The target is a pyruvate/ketoisovalerate oxidoreductase catalytic domain-containing protein from the Terrabacteria group.

Target sequence: MPTHEIIISGFGGQGVLFLGEVLAHAAVHDGHHVTWLPAYGPEQRGGTASCTVVISDRPIASPVVADPTILVAMNRPSLDQFESTVRPGGLIVCDATMVEHQPVRTDMQVVWVPATAIAAELSAPRAANVVMLGALLAARPILSDAGIRAALEEKVRDPDARAMNLLALERGARELLRPVGSP

Starting minibinder: MISEEEFKKIMREFLRENLSDTYSPEEIEKLVEYHYQAFLKGAFPISLKLFGAANGLPKEKFDELIKKIYQ

This is the structural model for those sequences.
């Protein structure tokens, strides 16, 4: 498995740190090495929140991600801040509900999913982060379905919230697999 | 609250005792810095538990370390 260097970024309250933690737990479940580090301290409020996740089959000595292989951008400021840092051939997953401007780069894959809108349809607006995760994994299956499900079950104790997160995950993946122009 | 110097001393000793076969001395210093940054940013001890599990360390080892850090 290649090393994955992931930045997740959005507004405070969009579940950025939770999503990074889910990825990290799933990586351990799959037998990988992982680091997980918030980019901003507790005094950073109301603004952009971000974290880094490094996943590797080899021991990891540094959590630093300067040139991510994957960016999860949950809002426009996050895309603006990190787009230029993504490696050629990398992946950007964007919330199409929150971001209306297309990235200008043509040397990487960009996945648009209306995650906030999908979460609202599910009556689960706080699950937009998990919709984003479903799209990420459909585009780049970097972690097993079993690992992700185990991580969500471990981190989410309420059975109804677990079921909703699993549905959000499935909806994100399905949206990516839907043919362009399909009704 | 624990000082930066004392945190790093405890963490360095732990990493040397348990993971010196996996990590060079230079890599251990980078990991000491990582865990200190995680501590400052509220990710510790969850970050340590995930790191330790991935390196095959038993739960008791990092529970002991966590107790030293928060004494």
């Amino acid at each position: 498995m290649p090393t994955h260097e992931i930045i997740i970024s959005g507004f405070g309250g969009q579940g950025v740190l939770f999503l990074g933690e889910v990825l990290a737990h799933a990586a351990v479940h799959d037998g990988h090495h992982v680091t997980w580090l918030p980019a901003y301290g507790p005094e950073q409020r109301g603004g952009t929140a971000s974290c880094t996740v490094v996943i590797s089959d080899r021991p990891i000595a540094s959590p630093v991600v300067a040139d991510p292989t994957i960016l999860v951008a949950m809002n426009r400021p996050s895309l603006d801040q990190f787009e230029s840092t993504v490696r050629p051939g990398g992946l950007i997953v964007c919330d199409a509900t929150m971001v209306e401007h297309q990235p200008v780069r043509t040397d990487m894959q960009v996945v648009w999913v209306p995650a906030t809108a999908i979460a609202a349809e599910l009556s689960a607006p706080r699950a937009a982060n998990v919709v984003m995760l479903g799209a990420l994994l459909a585009a780049r299956p970097i972690l097993s379905d079993a690992g992700i499900r185990a991580a969500l079950e471990e981190k989410v104790r309420d059975p109804d919230a677990r079921a909703m997160n699993l549905l959000a995950l499935e909806r994100g993946a399905r949206e990516l697999l839907r043919p362009v122009g399909s009704p | 609250m624990i000082s930066e110097e004392e945190f790093k001393k405890i963490m360095r000793e732990f990493l040397r005792e348990n993971l010196s076969d996996t990590y060079s001395p230079e890599e251990i210093e980078k990991l000491v810095e990582y865990h200190y940054q995680a501590f400052l940013k509220g990710a510790f001890p969850i970050s340590l538990k995930l790191f330790g599990a991935a390196n095959g360390l038993p739960k008791e080892k990092f529970d002991e370390l966590i107790k030293k850090i928060y004494q």

All structures and binding effects here are computed, and would need experiments to confirm them.

## Mutant 1

Would L31F hurt how this binder sticks to the target?

Prediction: Yes, it is expected to hurt badly. Leu31, in binder helix 2, rests against target Ala61. With phenylalanine, no reliable binding arrangement emerges, perhaps because the larger ring fits poorly there. The starting design remains the parent, the best design so far.

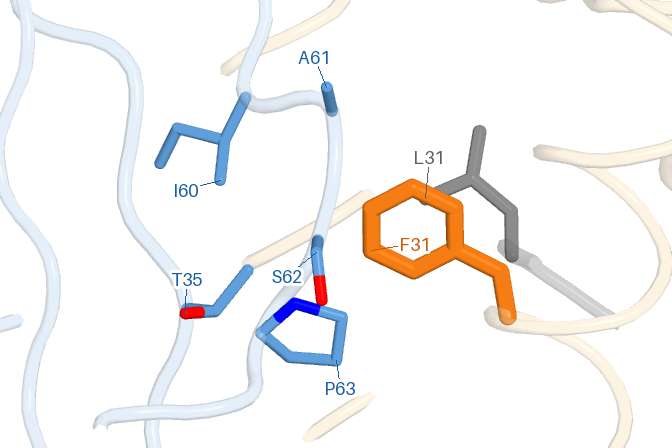
L31F near target Ala61 and Pro63, with the old side chain gray, the new one orange and target residues blue. Here and below, any dashes link polar atoms that lie close in one sampled model; the discussion ignores those that don't recur across predictions.

## Mutant 2

Is Y23S+Y34Q an upgrade?

Prediction: No, a steep downgrade. Binder Tyr23, in a loop, touches target Pro59 and hydrogen-bonds to the Ile60 backbone. Binder Tyr34, in helix 2, lies against target Thr35, Leu37 and Pro63 and bonds to the Trp36 backbone. The mutant cannot be placed with confidence, suggesting that one or both rings anchor the binder. The parent stays.

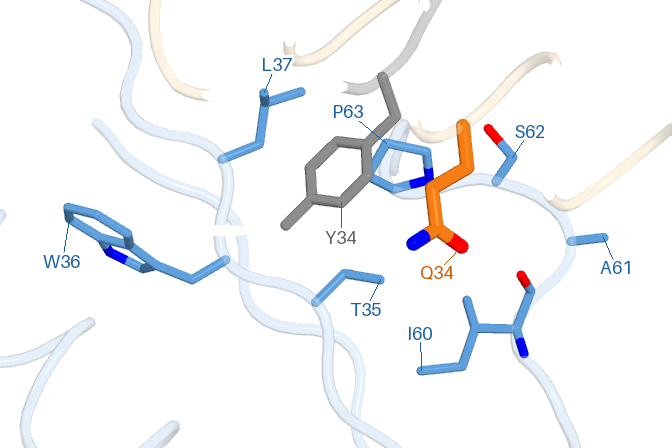
Y34Q near target Thr35, Trp36, Leu37 and Pro63.

## Mutant 3

If K41Q+I46T were adopted, would it be worth keeping?

Prediction: Yes, modelled binding improves greatly. In binder helix 2, Gln41 keeps lysine's contacts with target Pro38 and Tyr40, but loses those with Ala39 and Gly41, along with the backbone hydrogen bonds. In helix 3, Thr46 keeps isoleucine's contact with target Trp36 but leaves Glu21. Binder Leu50 trades target Val28 for Trp36, while binder Ala53 and Tyr23 settle against target Val28 and Ile60, respectively. Smaller side chains may let the binder seat better, though neither change can be credited alone. This becomes the parent.

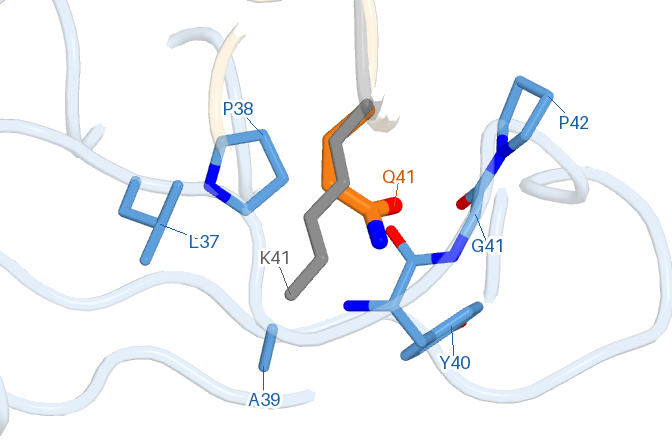
K41Q near target Pro38, Ala39 and Tyr40.

## Mutant 4

Is binding gained or reduced with E27Q+Q41L?

Prediction: Sharply reduced, as computed. In binder helix 2, position 27 still touches target Ala61, and position 41 still meets target Pro38 and Tyr40. Binder Ala53 loses target Val28, which hardly explains so large a decline. The parent stays.

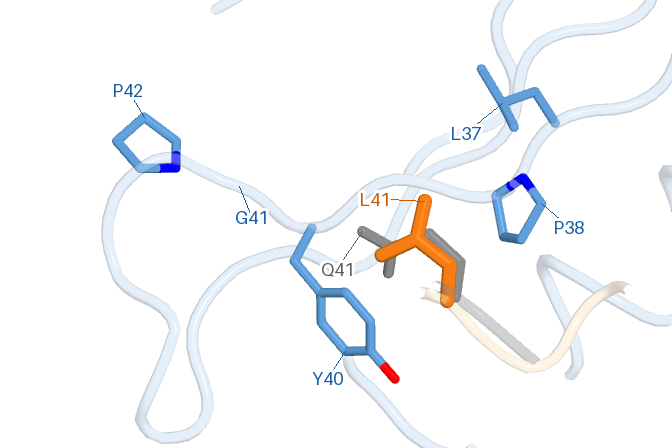
Q41L near target Pro38 and Tyr40.

## Mutant 5

Would A54S compromise the binder's hold on the target?

Prediction: Unlikely; the hold is expected to tighten. Ala54, in binder helix 3, simply touches target His33. Serine keeps that contact, hydrogen-bonds to His33 through its own backbone, and offers its hydroxyl to the target's Val34 backbone. These bonds may help in this parent, even as binder Gln41 loses target Tyr40 and binder Ala53 loses target Val28. The change is carried forward.

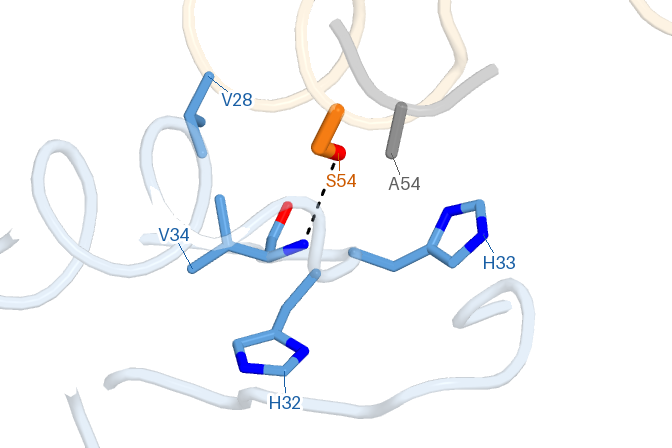
A54S near target His33 and Val34.

## Mutant 6

If we introduce Y34F+N55D, should we expect the binder to improve?

Prediction: No, expect a large decline. Binder Phe34 keeps the ring contacts but lacks the hydroxyl that bonds to the target's Trp36 backbone. In helix 3, Asp55 hydrogen-bonds to target His33, which asparagine only grazes. Binder Tyr23 loses target Ile60, and binder Leu31 moves from target Ala61 to Pro63. The lost backbone bonds plausibly outweigh the gains. The parent stays.

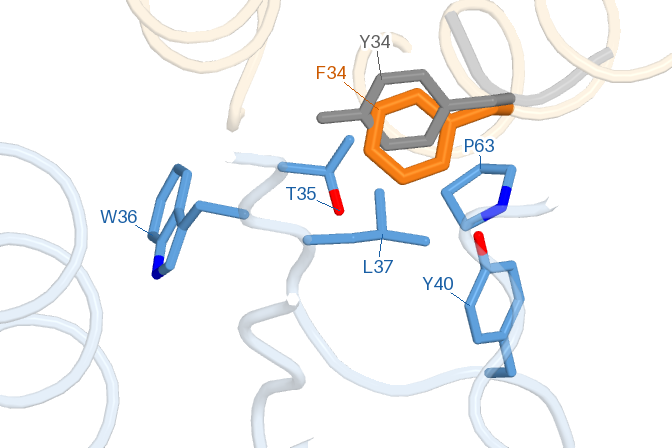
Y34F near target Thr35, Trp36 and Leu37.

## Mutant 7

Would L50F+I69V hurt how this binder sticks?

Prediction: No, it is actually expected to help. In binder helix 3, Phe50 keeps leucine's contacts with target Ala24, His25 and Trp36 and adds Glu21. Position 69, in helix 4, has no lasting target contact before or after. Broader coverage by the ring is the likelier cause, although it is not tested alone. Both changes enter the parent.

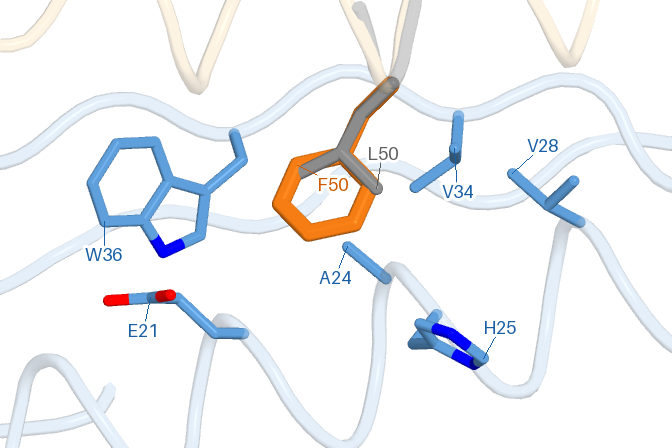
L50F near target Glu21, Ala24, His25 and Trp36.

## Mutant 8

Is S54A an upgrade?

Prediction: No, more of a sidegrade. Binder Ala54 still touches target His33 but gives up the hydrogen bonds to His33 and Val34. Those bonds appear dispensable in this parent, and the contacts do not explain why serine helps in the earlier one. The parent keeps Ser54.

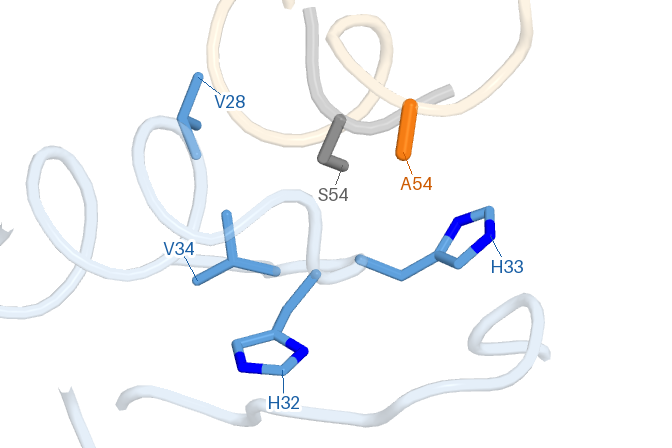
S54A near target His33 and Val34.

## Mutant 9

If K30W+Y34L were adopted, would it be worth keeping?

Prediction: No, modelled binding declines steeply. In binder helix 2, Trp30 leans on target Ser62, which lysine only brushes. Binder Leu34 retains target Leu37 but loses Thr35, Pro63 and the bond to Trp36. Binder Ser47 now bonds to that backbone, apparently without making up for the missing tyrosine. The parent stays.

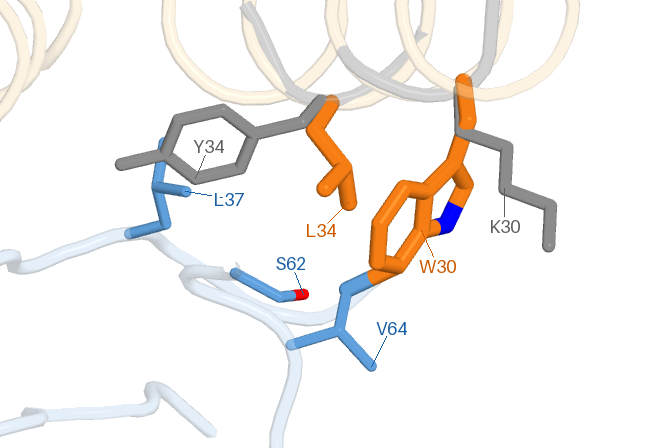
K30W+Y34L near target Leu37, Ser62 and Val64, with the old binder overlaid on the new pose.

## Mutant 10

Is binding gained or reduced with E27N+S47D?

Prediction: Greatly reduced, as modelled. Binder position 27 loses target Ala61. In helix 3, where Ser47 skims target Trp36, Asp47 bonds to the target's Gly13 backbone. The binder shifts, and its Tyr23 loses the bond to target Ile60. The added charge may favor a poorer placement, but either change could be responsible. The parent stays.

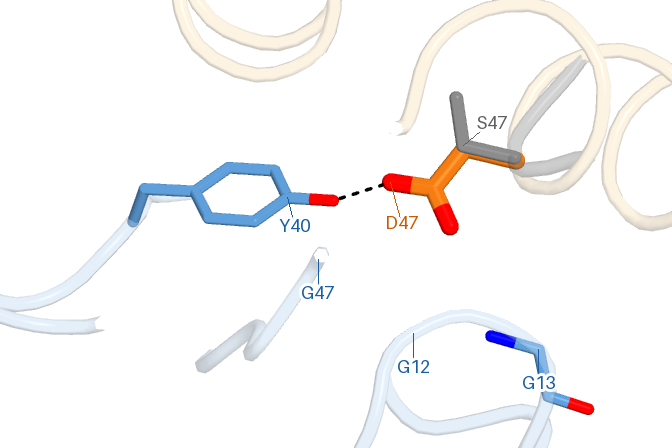
S47D near target Gly12, Gly13 and Tyr40, with the old binder overlaid on the new pose.

## Mutant 11

Would A38V+S54K compromise the binder's hold?

Prediction: Yes, a severe loss is expected. Ala38, in binder helix 2, sits just within reach of target Leu37, and binder Ser54 bonds to target His33 and Val34. The mutant has no dependable bound structure, so crowding by branched valine or long lysine is only a possible explanation. The parent stays.

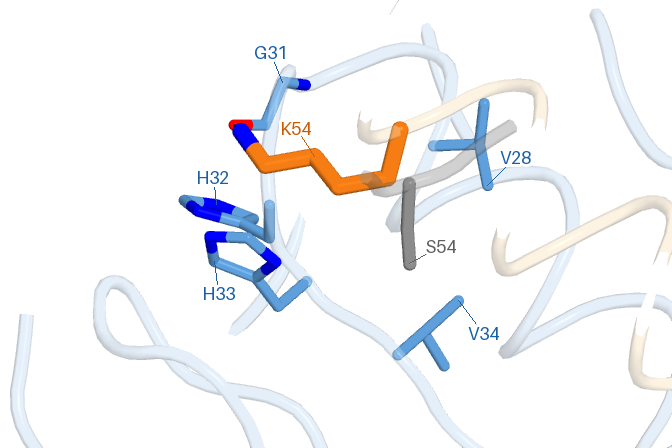
S54K near target His32, His33 and Val34.

## Mutant 12

If we introduce F50Y, should we expect the binder to improve?

Prediction: No, expect no meaningful change. Binder Tyr50 covers the same target residues as phenylalanine and adds a hydrogen bond to target Glu21. That bond may merely replace bonds to water. The parent keeps Phe50.

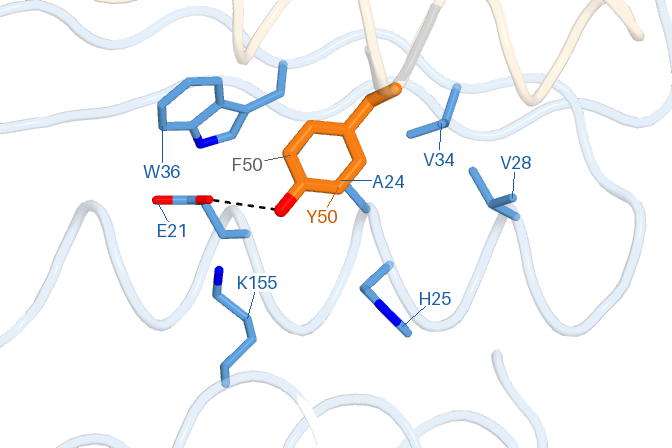
F50Y near target Glu21, His25 and Trp36.

## Mutant 13

Would Y23L+L31Y hurt how this binder sticks?

Prediction: Yes, it is expected to hurt a great deal. Binder Tyr23 spans target Pro59, Ile60 and Ala61, whereas Leu23 scarcely reaches Ile60. Binder Tyr31 leaves target Ala61 for Thr35, Ile60 and Pro63 and takes over the Ile60 backbone bond. Supplying that bond from another position seems a poor substitute for the original arrangement. The parent stays.

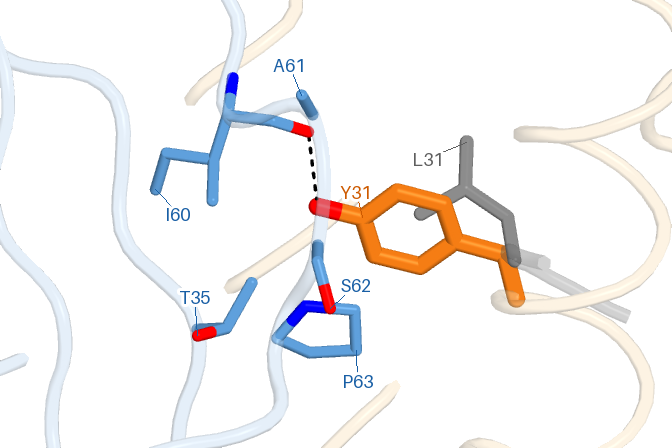
L31Y near target Thr35, Ile60 and Pro63.

## Mutant 14

Is Y23F+L31K an upgrade?

Prediction: No, a major downgrade. Lacking the hydroxyl, binder Phe23 keeps only target Pro59. Binder Lys31 replaces leucine's nonpolar contact with bonds to the target's Ile60 and Ala61 backbone, and binder Tyr34 loses target Thr35. The missing hydroxyl, a partly buried charge, or both may be costly. The parent stays.

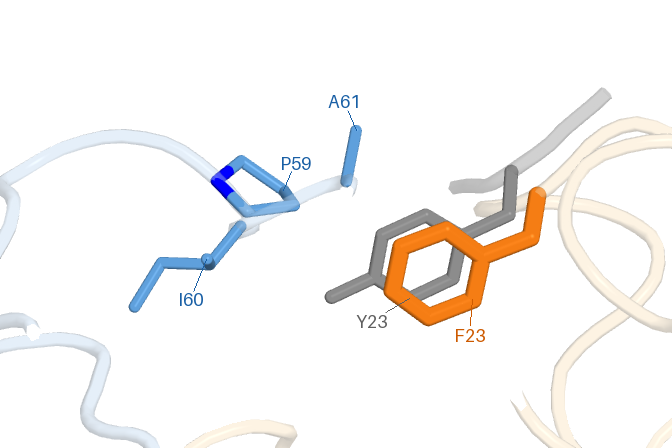
Y23F near target Pro59, Ile60 and Ala61.

## Mutant 15

If K30L+S47A were adopted, would it be worth keeping?

Prediction: Yes, computed binding improves. Before and after, binder position 30 only grazes target Ala61 and Ser62, and position 47 only grazes target Trp36. The contacts do not explain the gain, though both new residues suit helices and might steady the fold. Both changes are kept.

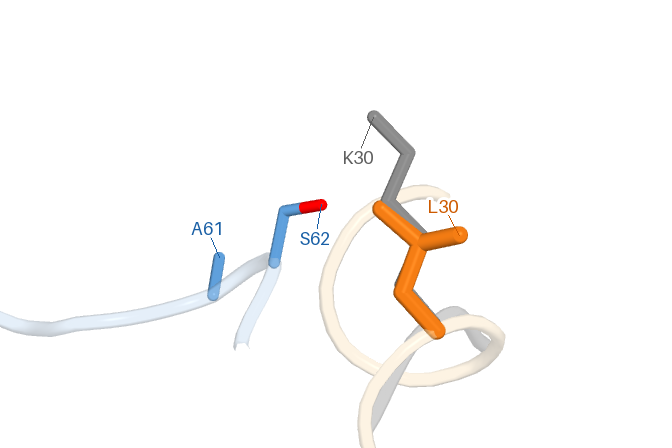
K30L near target Ala61 and Ser62.

## What the predictions favor

The best design overall is mutant 15, which carries K30L+K41Q+I46T+S47A+L50F+A54S+I69V and is predicted to bind far better than the start.

Final sequence: MISEEEFKKIMREFLRENLSDTYSPEEIELLVEYHYQAFLQGAFPTALKFFGASNGLPKEKFDELIKKVYQ

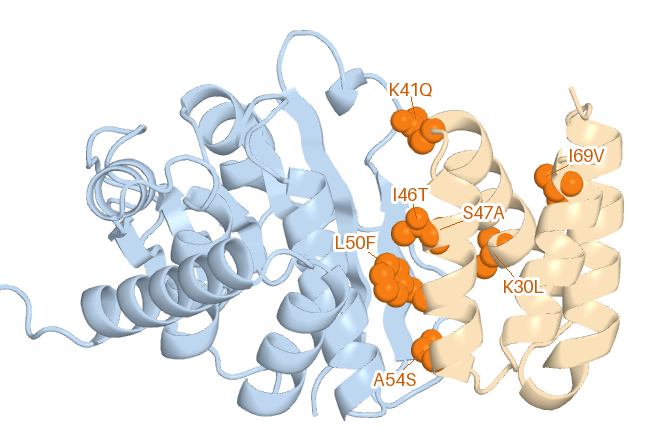
The final complex, with the target pale blue, the binder pale orange and side chains that differ from the start as orange spheres.

The predictions favor tyrosines at binder positions 23 and 34, each combining ring contacts with a hydrogen bond to the target backbone, at Ile60 and Trp36 respectively. Every mutant replacing either fares far worse, though always alongside another change. Binder Leu31 suits target Ala61, and mutants with a ring or lysine there do poorly.

In binder helix 3, an aromatic residue at 50, either phenylalanine or tyrosine, covers target Glu21, Ala24, His25 and Trp36. A small residue suits position 54 beside target His33, with serine matching or beating alanine. Binder Gln41 and Thr46 are favored as a pair near target Pro38 and Trp36, as are binder Leu30 and Ala47 at the margins.

The combinations E27Q+Q41L, E27N+S47D and A38V+S54K are best avoided. So is trading the tyrosines' contacts for new hydrogen bonds elsewhere, since an added bond does not reliably improve predicted binding.